The target is an SRPBCC domain-containing protein from Actinomycetota, or possibly one domain of it: MAGSTGRNNDIISLRIVTQFPAEAARIFSIIGDGGQWPETLDPRILKRNPNSRVIAALADFSRPEFTIEPNTEGCEVTLLHDLIQNDEDRNEYQKLWSAWFKTINKRVTV

The starting binder is a nanobody (VHH) of 112 residues: EVQLVESGGGLVQAGGSLRLSCVASGITVSDNDFAWYRQPPGNERDWVATIFGDLTRYADSVKGRFTVSRDNAKNTLYLQMNSLEPEDTATYYCWDFEERIWGQGTLVTVSS

Backbone model:
């Protein structure tokens, strides 16, 4: 793959904020388990802070980081996904993460 | 408070070497993920190198010439720069991915 040679300063990144009607521990039990991630990703989990943060590296060396913050309606999850290689991949990740968050929401809604 | 302080920049002739340091306080270098970036005069900040745990990756323009490493005892990240070229002239910054902070930068000037 031909890549840009150092002139582009951009960290191509993606940020999604989602409110879940579930406690942080429940959401952490899903996000903190790499086996529950969308099948195409196969993440290497770099760090888990219980109930609050999950950091991984993907095969393309991009870095999704989830922050989970409890609130009165359940918890809010912020995904910050850094070092995405190009805009096409960012658009695909946007679709993939949004679909996964919808799936998680269905699972945790009683 | 978390701080990153870069040092080791200066004026060097083409073909020369410099080692930059990024000293961290308020965090432990072995726990976090880091990158080096550089900003050439009048240009945008460019990615140079990344260190995630034991994994390293370099921009094509510096591969084989630059090496990133950690010294956990000194809580310091290093960038060893060899075979410097005038195009390497820039302010060099370290970046902590978890804390979302830059250092103040250190200027490297490579003269032909």
């Amino acid at each position: 793959m031909a890549g840009s040679t150092g002139r582009n300063n951009d960290i191509i990144s993606l940020r999604i904020v989602t409110q879940f009607p579930a406690e942080a521990a429940r959401i952490f039990s899903i996000i903190g388990d790499g086996g529950q991630w969308p099948e195409t990703l196969d993440p290497r989990i770099l760090k888990r802070n219980p109930n609050s943060r999950v950091i991984a590296a993907l095969a393309d060396f991009s870095r999704p980081e989830f922050t989970i913050e409890p609130n009165t309606e359940g918890c809010e999850v912020t995904l910050l996904h850094d070092l995405i290689q190009n805009d096409e991949d960012r658009n695909e990740y946007q679709k993939l993460w949004s679909a996964w968050f919808k799936t998680i929401n269905k699972r945790v809604t009683v | 408070e978390v701080q990153l302080v870069e040092s080791g920049g200066g004026l060097v002739q083409a073909g020369g070497s410099l080692r930059l340091s990024c000293v961290a306080s308020g965090i432990t270098v072995s726990d976090n993920d880091f990158a080096w970036y550089r900003q050439p005069p009048g240009n945008e900040r460019d990615w140079v190198a990344t260190i995630f745990g034991d994994l390293t990756r370099y921009a094509d323009s510096v591969k084989g010439r630059f090496t990133v490493s950690r010294d956990n005892a000194k809580n310091t990240l290093y960038l060893q720069m060899n075979s410097l070229e005038p195009e390497d002239t820039a302010t060099y910054y370290c970046w902590d991915f978890e804390e979302r902070i830059w250092g103040q930068g250190t200027l490297v000037t490579v003269s032909s």

The site lies mostly on the target's strands. It combines basic residues (Arg44, Lys47, Arg53, Arg63), acidic ones (Glu65, Asp82) and hydrophobic ones (Leu46, Ile55, Ala57, Phe61, Leu80), with Ile11 and Leu83 in loops. The nanobody initially approaches Phe61 through CDR2 and the charged residues around Arg63 mainly through CDR3, while its framework reaches Ile11.

Residues are numbered sequentially along each chain, not by an antibody scheme, and mutations are always in the binder. All structures and binding effects here are computed predictions, not laboratory results.

## Candidate 1: E98I

E98I gives lower predicted affinity than the starting design. The binder's Glu98, in CDR3, forms salt bridges with the target's Lys47, Arg53 and Arg63 and rests against Ile55. With isoleucine there, no reliable binding arrangement emerges. A hydrophobic side chain cannot pair with this basic cluster, which probably explains the loss.

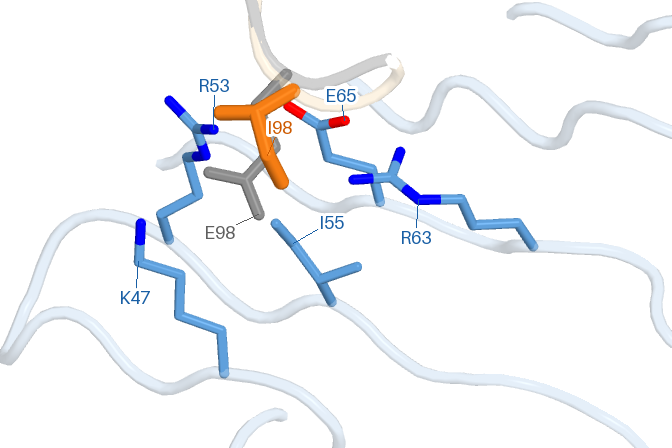
E98I, laid onto the earlier pose, near the target's Lys47, Arg53, Ile55 and Arg63, with the old side chain gray, the new one orange and target residues blue. Throughout, dashed lines are the polar contacts of just the one model drawn; a bond that most other predictions lack is treated as absent in the text.

## Candidate 2: R57Y+F97Y+E99D

R57Y+F97Y+E99D is strongly favored by the calculation and becomes the best design so far. In CDR3, Tyr97 keeps phenylalanine's contacts with the target's Arg63 and Leu83, trades Asp82 for Leu46, and adds hydrogen bonds to the backbone of Phe61 and, through its own backbone, to Arg63. In CDR2, Tyr57 stays against the target's Phe61 and hydrogen-bonds to Arg44, where arginine bonded to the Asp60 backbone. Neither residue at binder position 99 makes a lasting contact.

The binder also shifts. Its Tyr37 reaches Leu83, its Trp47 reaches Phe61, its Phe52 leaves Arg63 and Leu83 for Arg44, and its Asp33 loses a salt bridge with Arg63. Tyrosine plausibly helps by combining a ring with a hydrogen-bonding group, but no single mutation can take the credit.

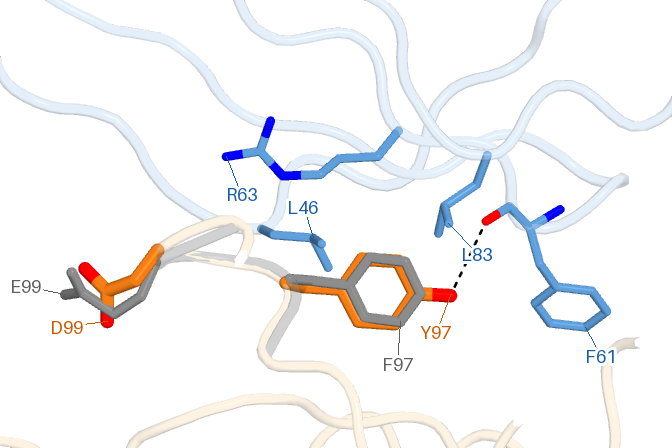
F97Y and E99D with the target's Leu46, Phe61, Arg63 and Leu83, the old binder laid onto the new pose.

## Candidate 3: L55E

Predicted affinity is higher with L55E, which joins the mutations carried forward. The binder's Leu55, in CDR2, only grazes the target's Arg44, whereas glutamate forms a salt bridge with it. The likely gain comes from replacing a marginal hydrophobic contact with a complementary charge.

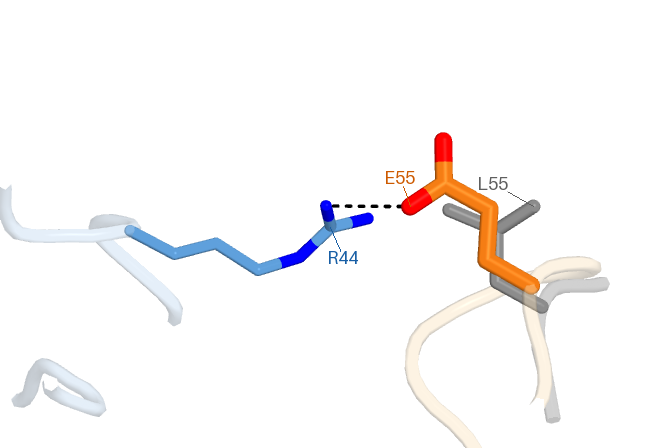
L55E beside the target's Arg44.

## Candidate 4: T50I+F52H+Y57M

T50I+F52H+Y57M is a much poorer predicted binder than the best design so far. Within CDR2, Ile50 touches the target's Phe61 as threonine does. However, Phe52 lies against the target's Arg44, Leu46, Ala57 and Phe61, and His52 retains only Leu46. Met57 leaves Phe61 for Arg44, the pose moves, and the binder's Tyr37 loses Ile11. Thinner coverage of this largely hydrophobic patch may be responsible, though the mutations cannot be separated.

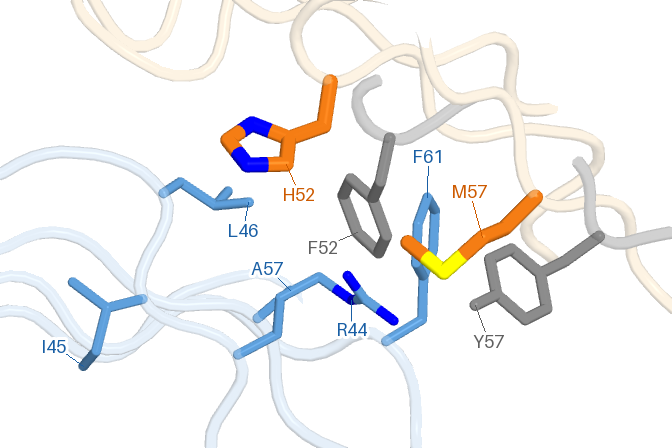
F52H and Y57M near the target's Arg44, Leu46, Ala57 and Phe61.

## Candidate 5: W95D+Y97I+E98V

The predicted effect of W95D+Y97I+E98V is strongly negative, and the binder cannot be placed with confidence. Its Trp95 normally covers the target's Arg63, Asp82 and Leu83, Tyr97 supplies packing and hydrogen bonds, and Glu98 pairs with Lys47. These CDR3 mutations remove both rings and bring an acid near the target's Asp82, and any of them could contribute.

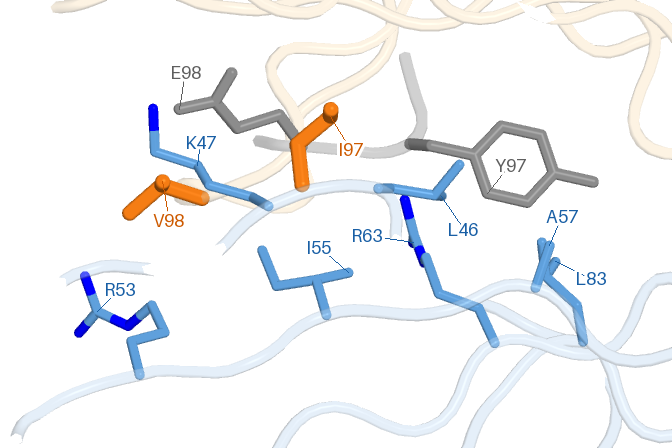
Y97I and E98V near the target's Leu46, Lys47, Arg63 and Leu83.

## Candidate 6: R100I

R100I is predicted to be very damaging. The binder's Arg100, in CDR3, lies along the target's Arg63, Leu80 and Asp82 and forms a salt bridge with Asp82. Isoleucine touches only Arg63. The binder's Tyr37 also loses Ile11 and its Tyr97 loses Leu83, although its Arg45 gains a backbone hydrogen bond to Asp10. Arginine's reach and charge seem worth the cost of sitting near the like-charged Arg63.

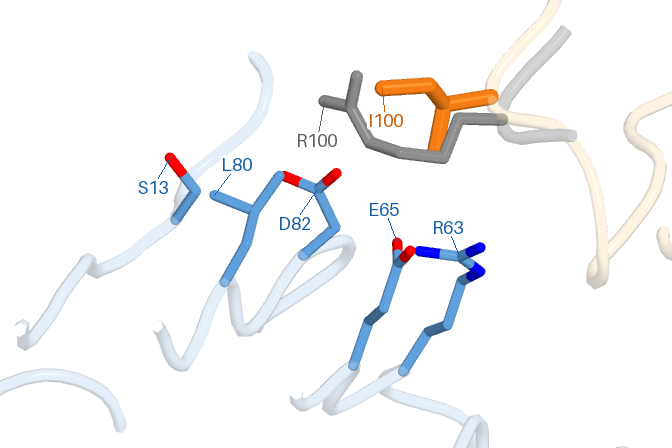
R100I among the target's Arg63, Glu65, Leu80 and Asp82.

## Candidate 7: R100H

The calculation strongly disfavors R100H. Histidine keeps contact with the target's Leu80 and Asp82 but loses Arg63, and an ordinary hydrogen bond to Asp82 replaces the salt bridge. Since histidine is shorter and mostly neutral, this suggests that polarity alone cannot stand in for arginine.

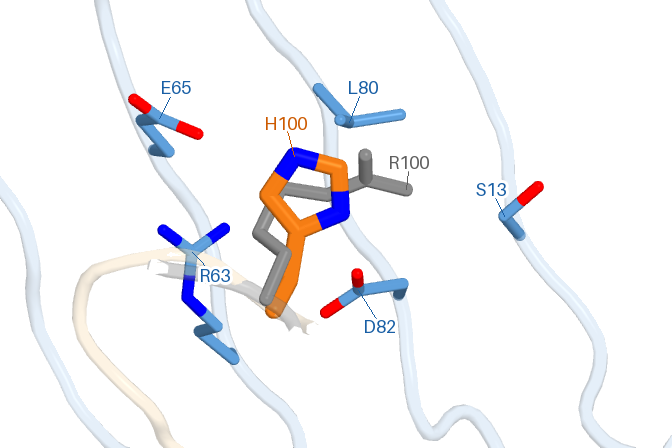
R100H with the target's Arg63, Leu80 and Asp82.

## Candidate 8: F52Q+E55W+R100K

With F52Q+E55W+R100K, predicted affinity is far lower, and the modelled complex is uncertain. Glutamine puts a polar group where Phe52 meets the target's hydrophobic patch, and tryptophan removes the charge that pairs with the target's Arg44. Lysine preserves the positive charge at binder position 100, but this combination cannot show whether it would suffice alone.

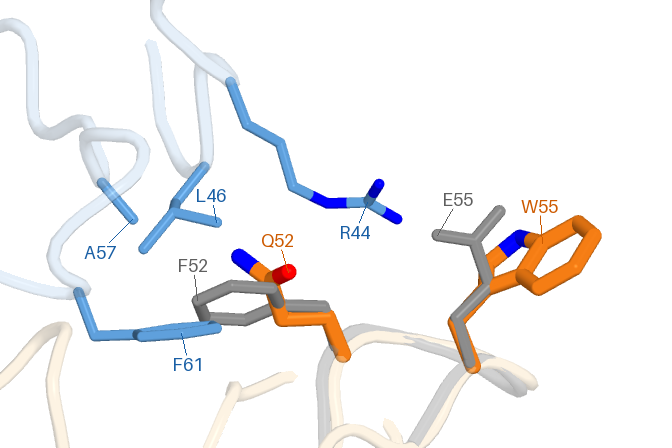
F52Q and E55W, laid onto the earlier pose, near the target's Arg44, Leu46, Ala57 and Phe61.

## Candidate 9: F52M

F52M is a poorer predicted binder than the best design so far. Methionine retains the target's Arg44, Leu46 and Ala57 and adds a backbone hydrogen bond to Arg44, but no longer reaches Phe61. These contacts do not settle the cause. One possibility is the cost of ordering a flexible side chain.

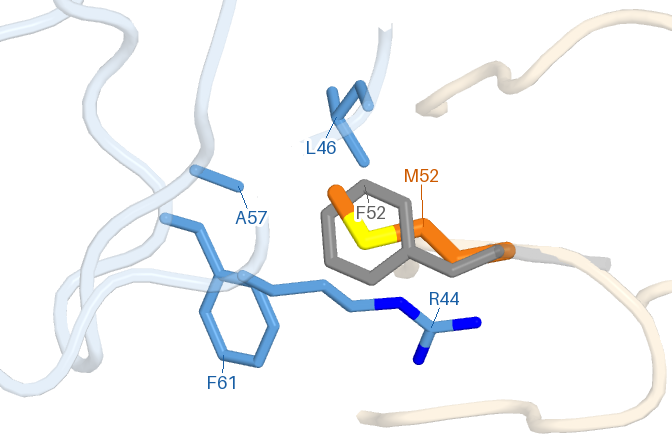
F52M against the target's Arg44, Leu46, Ala57 and Phe61.

## Candidate 10: F52L+Y97I+R100E

F52L+Y97I+R100E is heavily disfavored by the calculation, which finds no dependable placement for the binder. Positions 52 and 97 lose their rings, and Glu100 brings a negative charge to where arginine pairs with the target's Asp82. Repulsion is plausible, but its share of the effect is unknown.

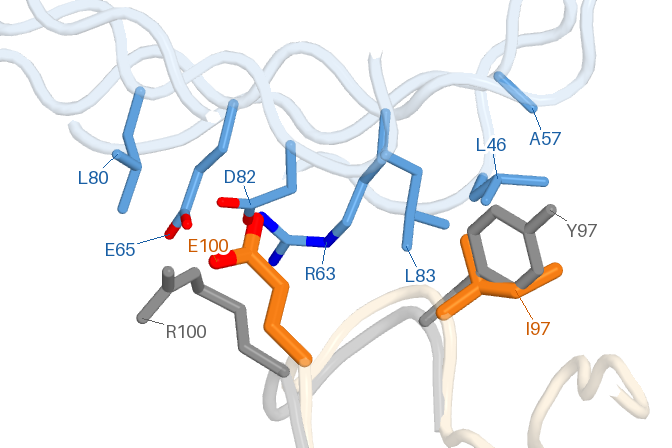
R100E and Y97I, laid onto the earlier pose, near the target's Leu46, Arg63, Asp82 and Leu83.

## Candidate 11: Y97Q

Y97Q sharply lowers predicted affinity and leaves the binding arrangement unresolved. The binder's Tyr97 nestles against the target's Leu46, Arg63 and Leu83 while hydrogen-bonding to the Phe61 backbone. Glutamine can form hydrogen bonds too, but probably lacks the reach and broad nonpolar face needed to do both jobs.

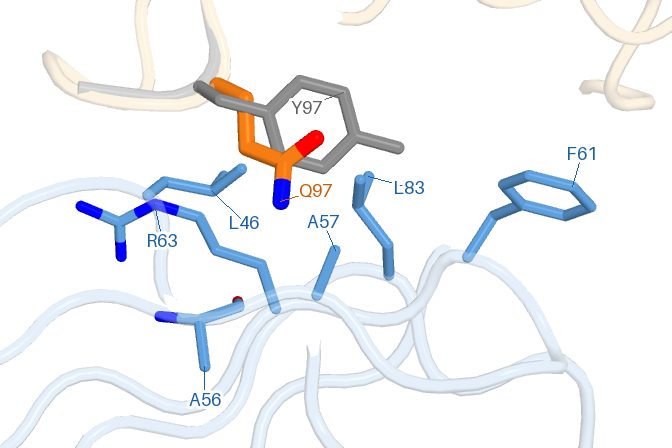
Y97Q, laid onto the earlier pose, near the target's Leu46, Phe61, Arg63 and Leu83.

## Candidate 12: Y97R

For Y97R, the predicted effect is large and negative, with no trustworthy model of the complex. Arginine has ample length, but would bring a positive charge between the target's leucines and beside its Arg63. Together with the glutamine result, this points to a need for tyrosine's shape and neutral ring.

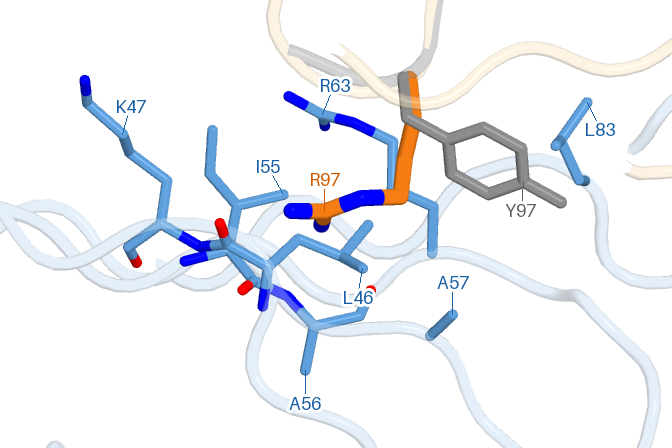
Y97R, laid onto the earlier pose, near the target's Leu46, Lys47, Arg63 and Leu83.

## Candidate 13: F52L

F52L is predicted to be tolerated, with essentially no change, and Phe52 is retained. Like methionine, leucine touches the target's Arg44, Leu46 and Ala57, makes a backbone hydrogen bond to Arg44 and gives up Phe61. Here the binder's Asp33 also gains contact with Leu46. A ring thus appears optional at position 52, and the lost Phe61 contact cannot by itself explain methionine's result.

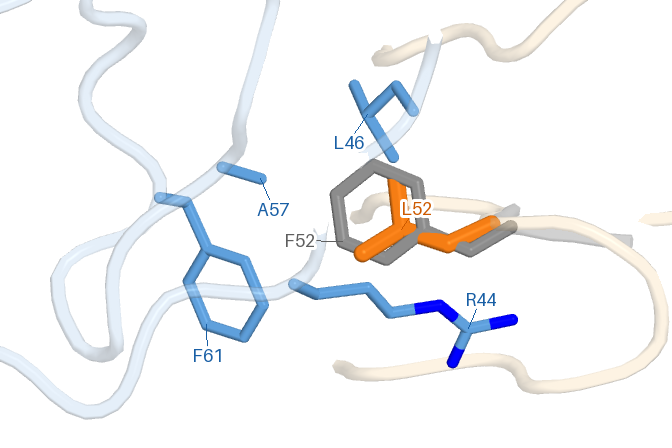
F52L with the target's Arg44, Leu46, Ala57 and Phe61.

## Candidate 14: W95Y

W95Y is predicted to be advantageous and is kept in the best design so far. In CDR3, tyrosine preserves tryptophan's contacts with the target's Arg63 and Leu83 but drops Asp82, while the binder's Tyr97 now reaches the target's Ala57. The smaller ring may let the loop settle more closely, although the contacts only hint at this.

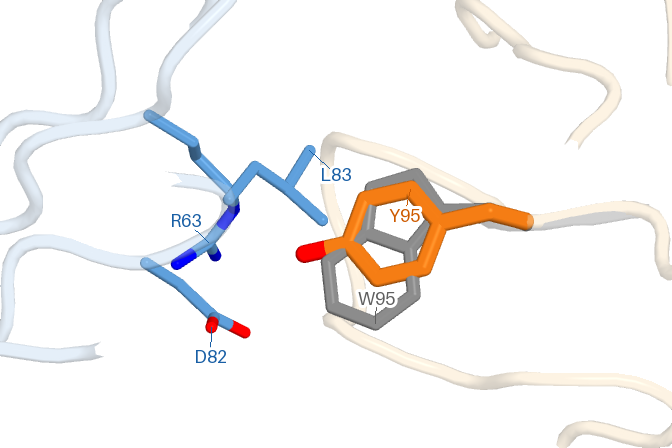
W95Y beside the target's Arg63, Asp82 and Leu83.

## Candidate 15: D33Y+E55W+Y97W

D33Y+E55W+Y97W has much lower predicted affinity, and no convincing complex forms in the model. The binder's Asp33, in CDR1, only brushes the target's Leu46, so tyrosine adds bulk at a peripheral position. Trp55 cannot form the salt bridge with the target's Arg44, and Trp97 is larger than tyrosine and lacks its hydroxyl. Crowding and lost polar interactions could both matter.

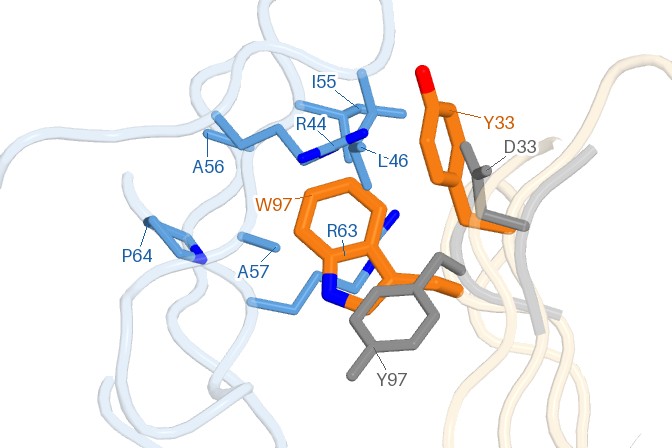
Y97W and D33Y, laid onto the earlier pose, near the target's Arg44, Leu46, Ala57 and Arg63.

## Candidate 16: Y57H

Y57H leaves predicted affinity about unchanged, so Tyr57 stays. At this stage the binder's tyrosine simply rests against the target's Phe61, and histidine does the same. Either flat ring seems adequate for that contact.

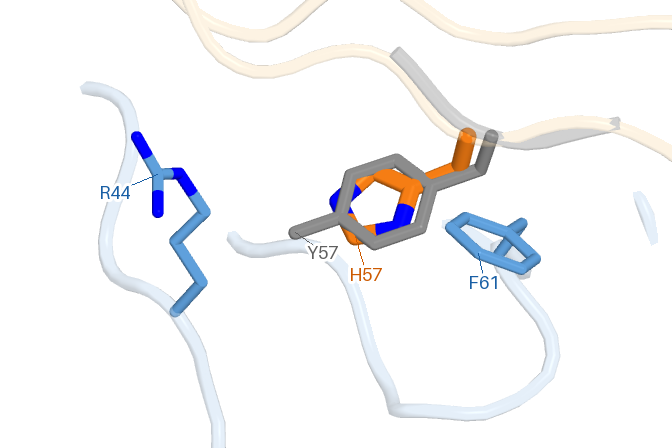
Y57H near the target's Arg44 and Phe61.

## Candidate 17: Y97E+E98Y+R100Y

Y97E+E98Y+R100Y is a far poorer predicted binder, with no well-supported position on the target. Glu97 brings charge to a largely hydrophobic spot, Tyr98 replaces an acid lying against the target's Lys47, and Tyr100 cannot form a salt bridge with Asp82. CDR3 remains rich in aromatic residues, which suggests that placement matters more than composition.

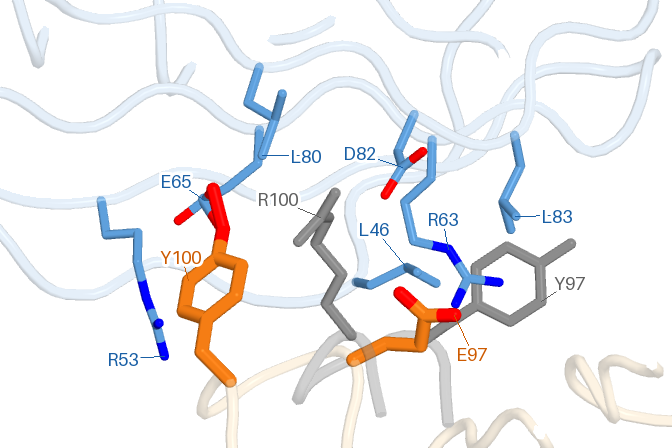
Y97E and R100Y near the target's Leu46, Arg63, Asp82 and Leu83.

## Candidate 18: Y95L

The calculation strongly disfavors Y95L. Leucine at binder position 95 keeps the contact with the target's Leu83 but loses Arg63. Both tyrosine and tryptophan reach that arginine, so an aromatic face against it is probably important, and hydrophobicity alone seems insufficient.

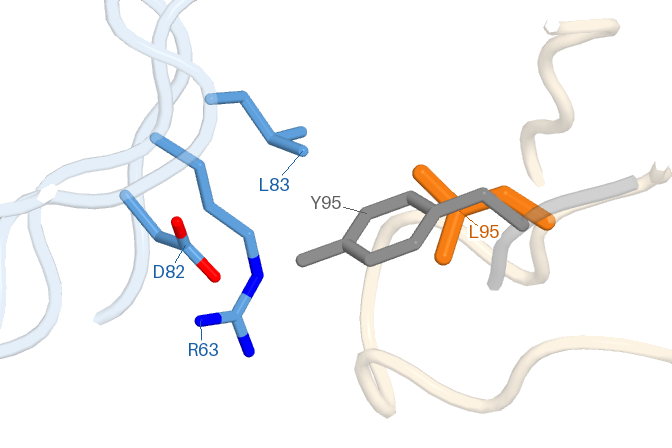
Y95L with the target's Arg63, Asp82 and Leu83.

## What this target wants from a binder

The best design overall is candidate 14, which carries L55E+R57Y+W95Y+F97Y+E99D. Its predicted affinity is far higher than that of the starting nanobody, and its interface is modelled with confidence.

Its sequence is: EVQLVESGGGLVQAGGSLRLSCVASGITVSDNDFAWYRQPPGNERDWVATIFGDETYYADSVKGRFTVSRDNAKNTLYLQMNSLEPEDTATYYCYDYEDRIWGQGTLVTVSS

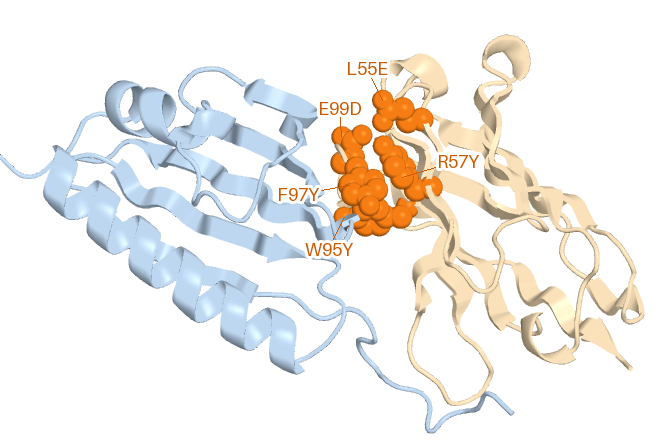
The final complex, with the target pale blue, the binder pale orange and side chains that differ from the start as orange spheres.

The predictions favor a CDR3 with aromatic residues against the target's Arg63 and Leu83. Tyrosine is preferred at binder position 95, ahead of tryptophan and well ahead of leucine. At position 97, tyrosine combines packing with a hydrogen bond to the target's Phe61 backbone, and neither glutamine nor arginine substitutes for it.

Around these rings, the calculations favor matched charges: the binder's Glu55 for the target's Arg44, and its Arg100 for Asp82. Glutamate is also preferred to isoleucine at position 98, although that comparison comes from the starting design, and in the final model Glu98 only rests against the target's Lys47.

CDR2 allows more freedom, accepting phenylalanine or leucine at position 52 and tyrosine or histidine at 57. The binder's Thr50 and framework Trp47 help cover the target's Phe61, while its Tyr37 and Trp102 meet Ile11 and Leu83, though none of these is tested alone.

The changes to avoid, according to the predictions, are removing the rings at 95 or 97, placing methionine at 52, and exchanging the charged residues at 55, 98 or 100 for uncharged ones.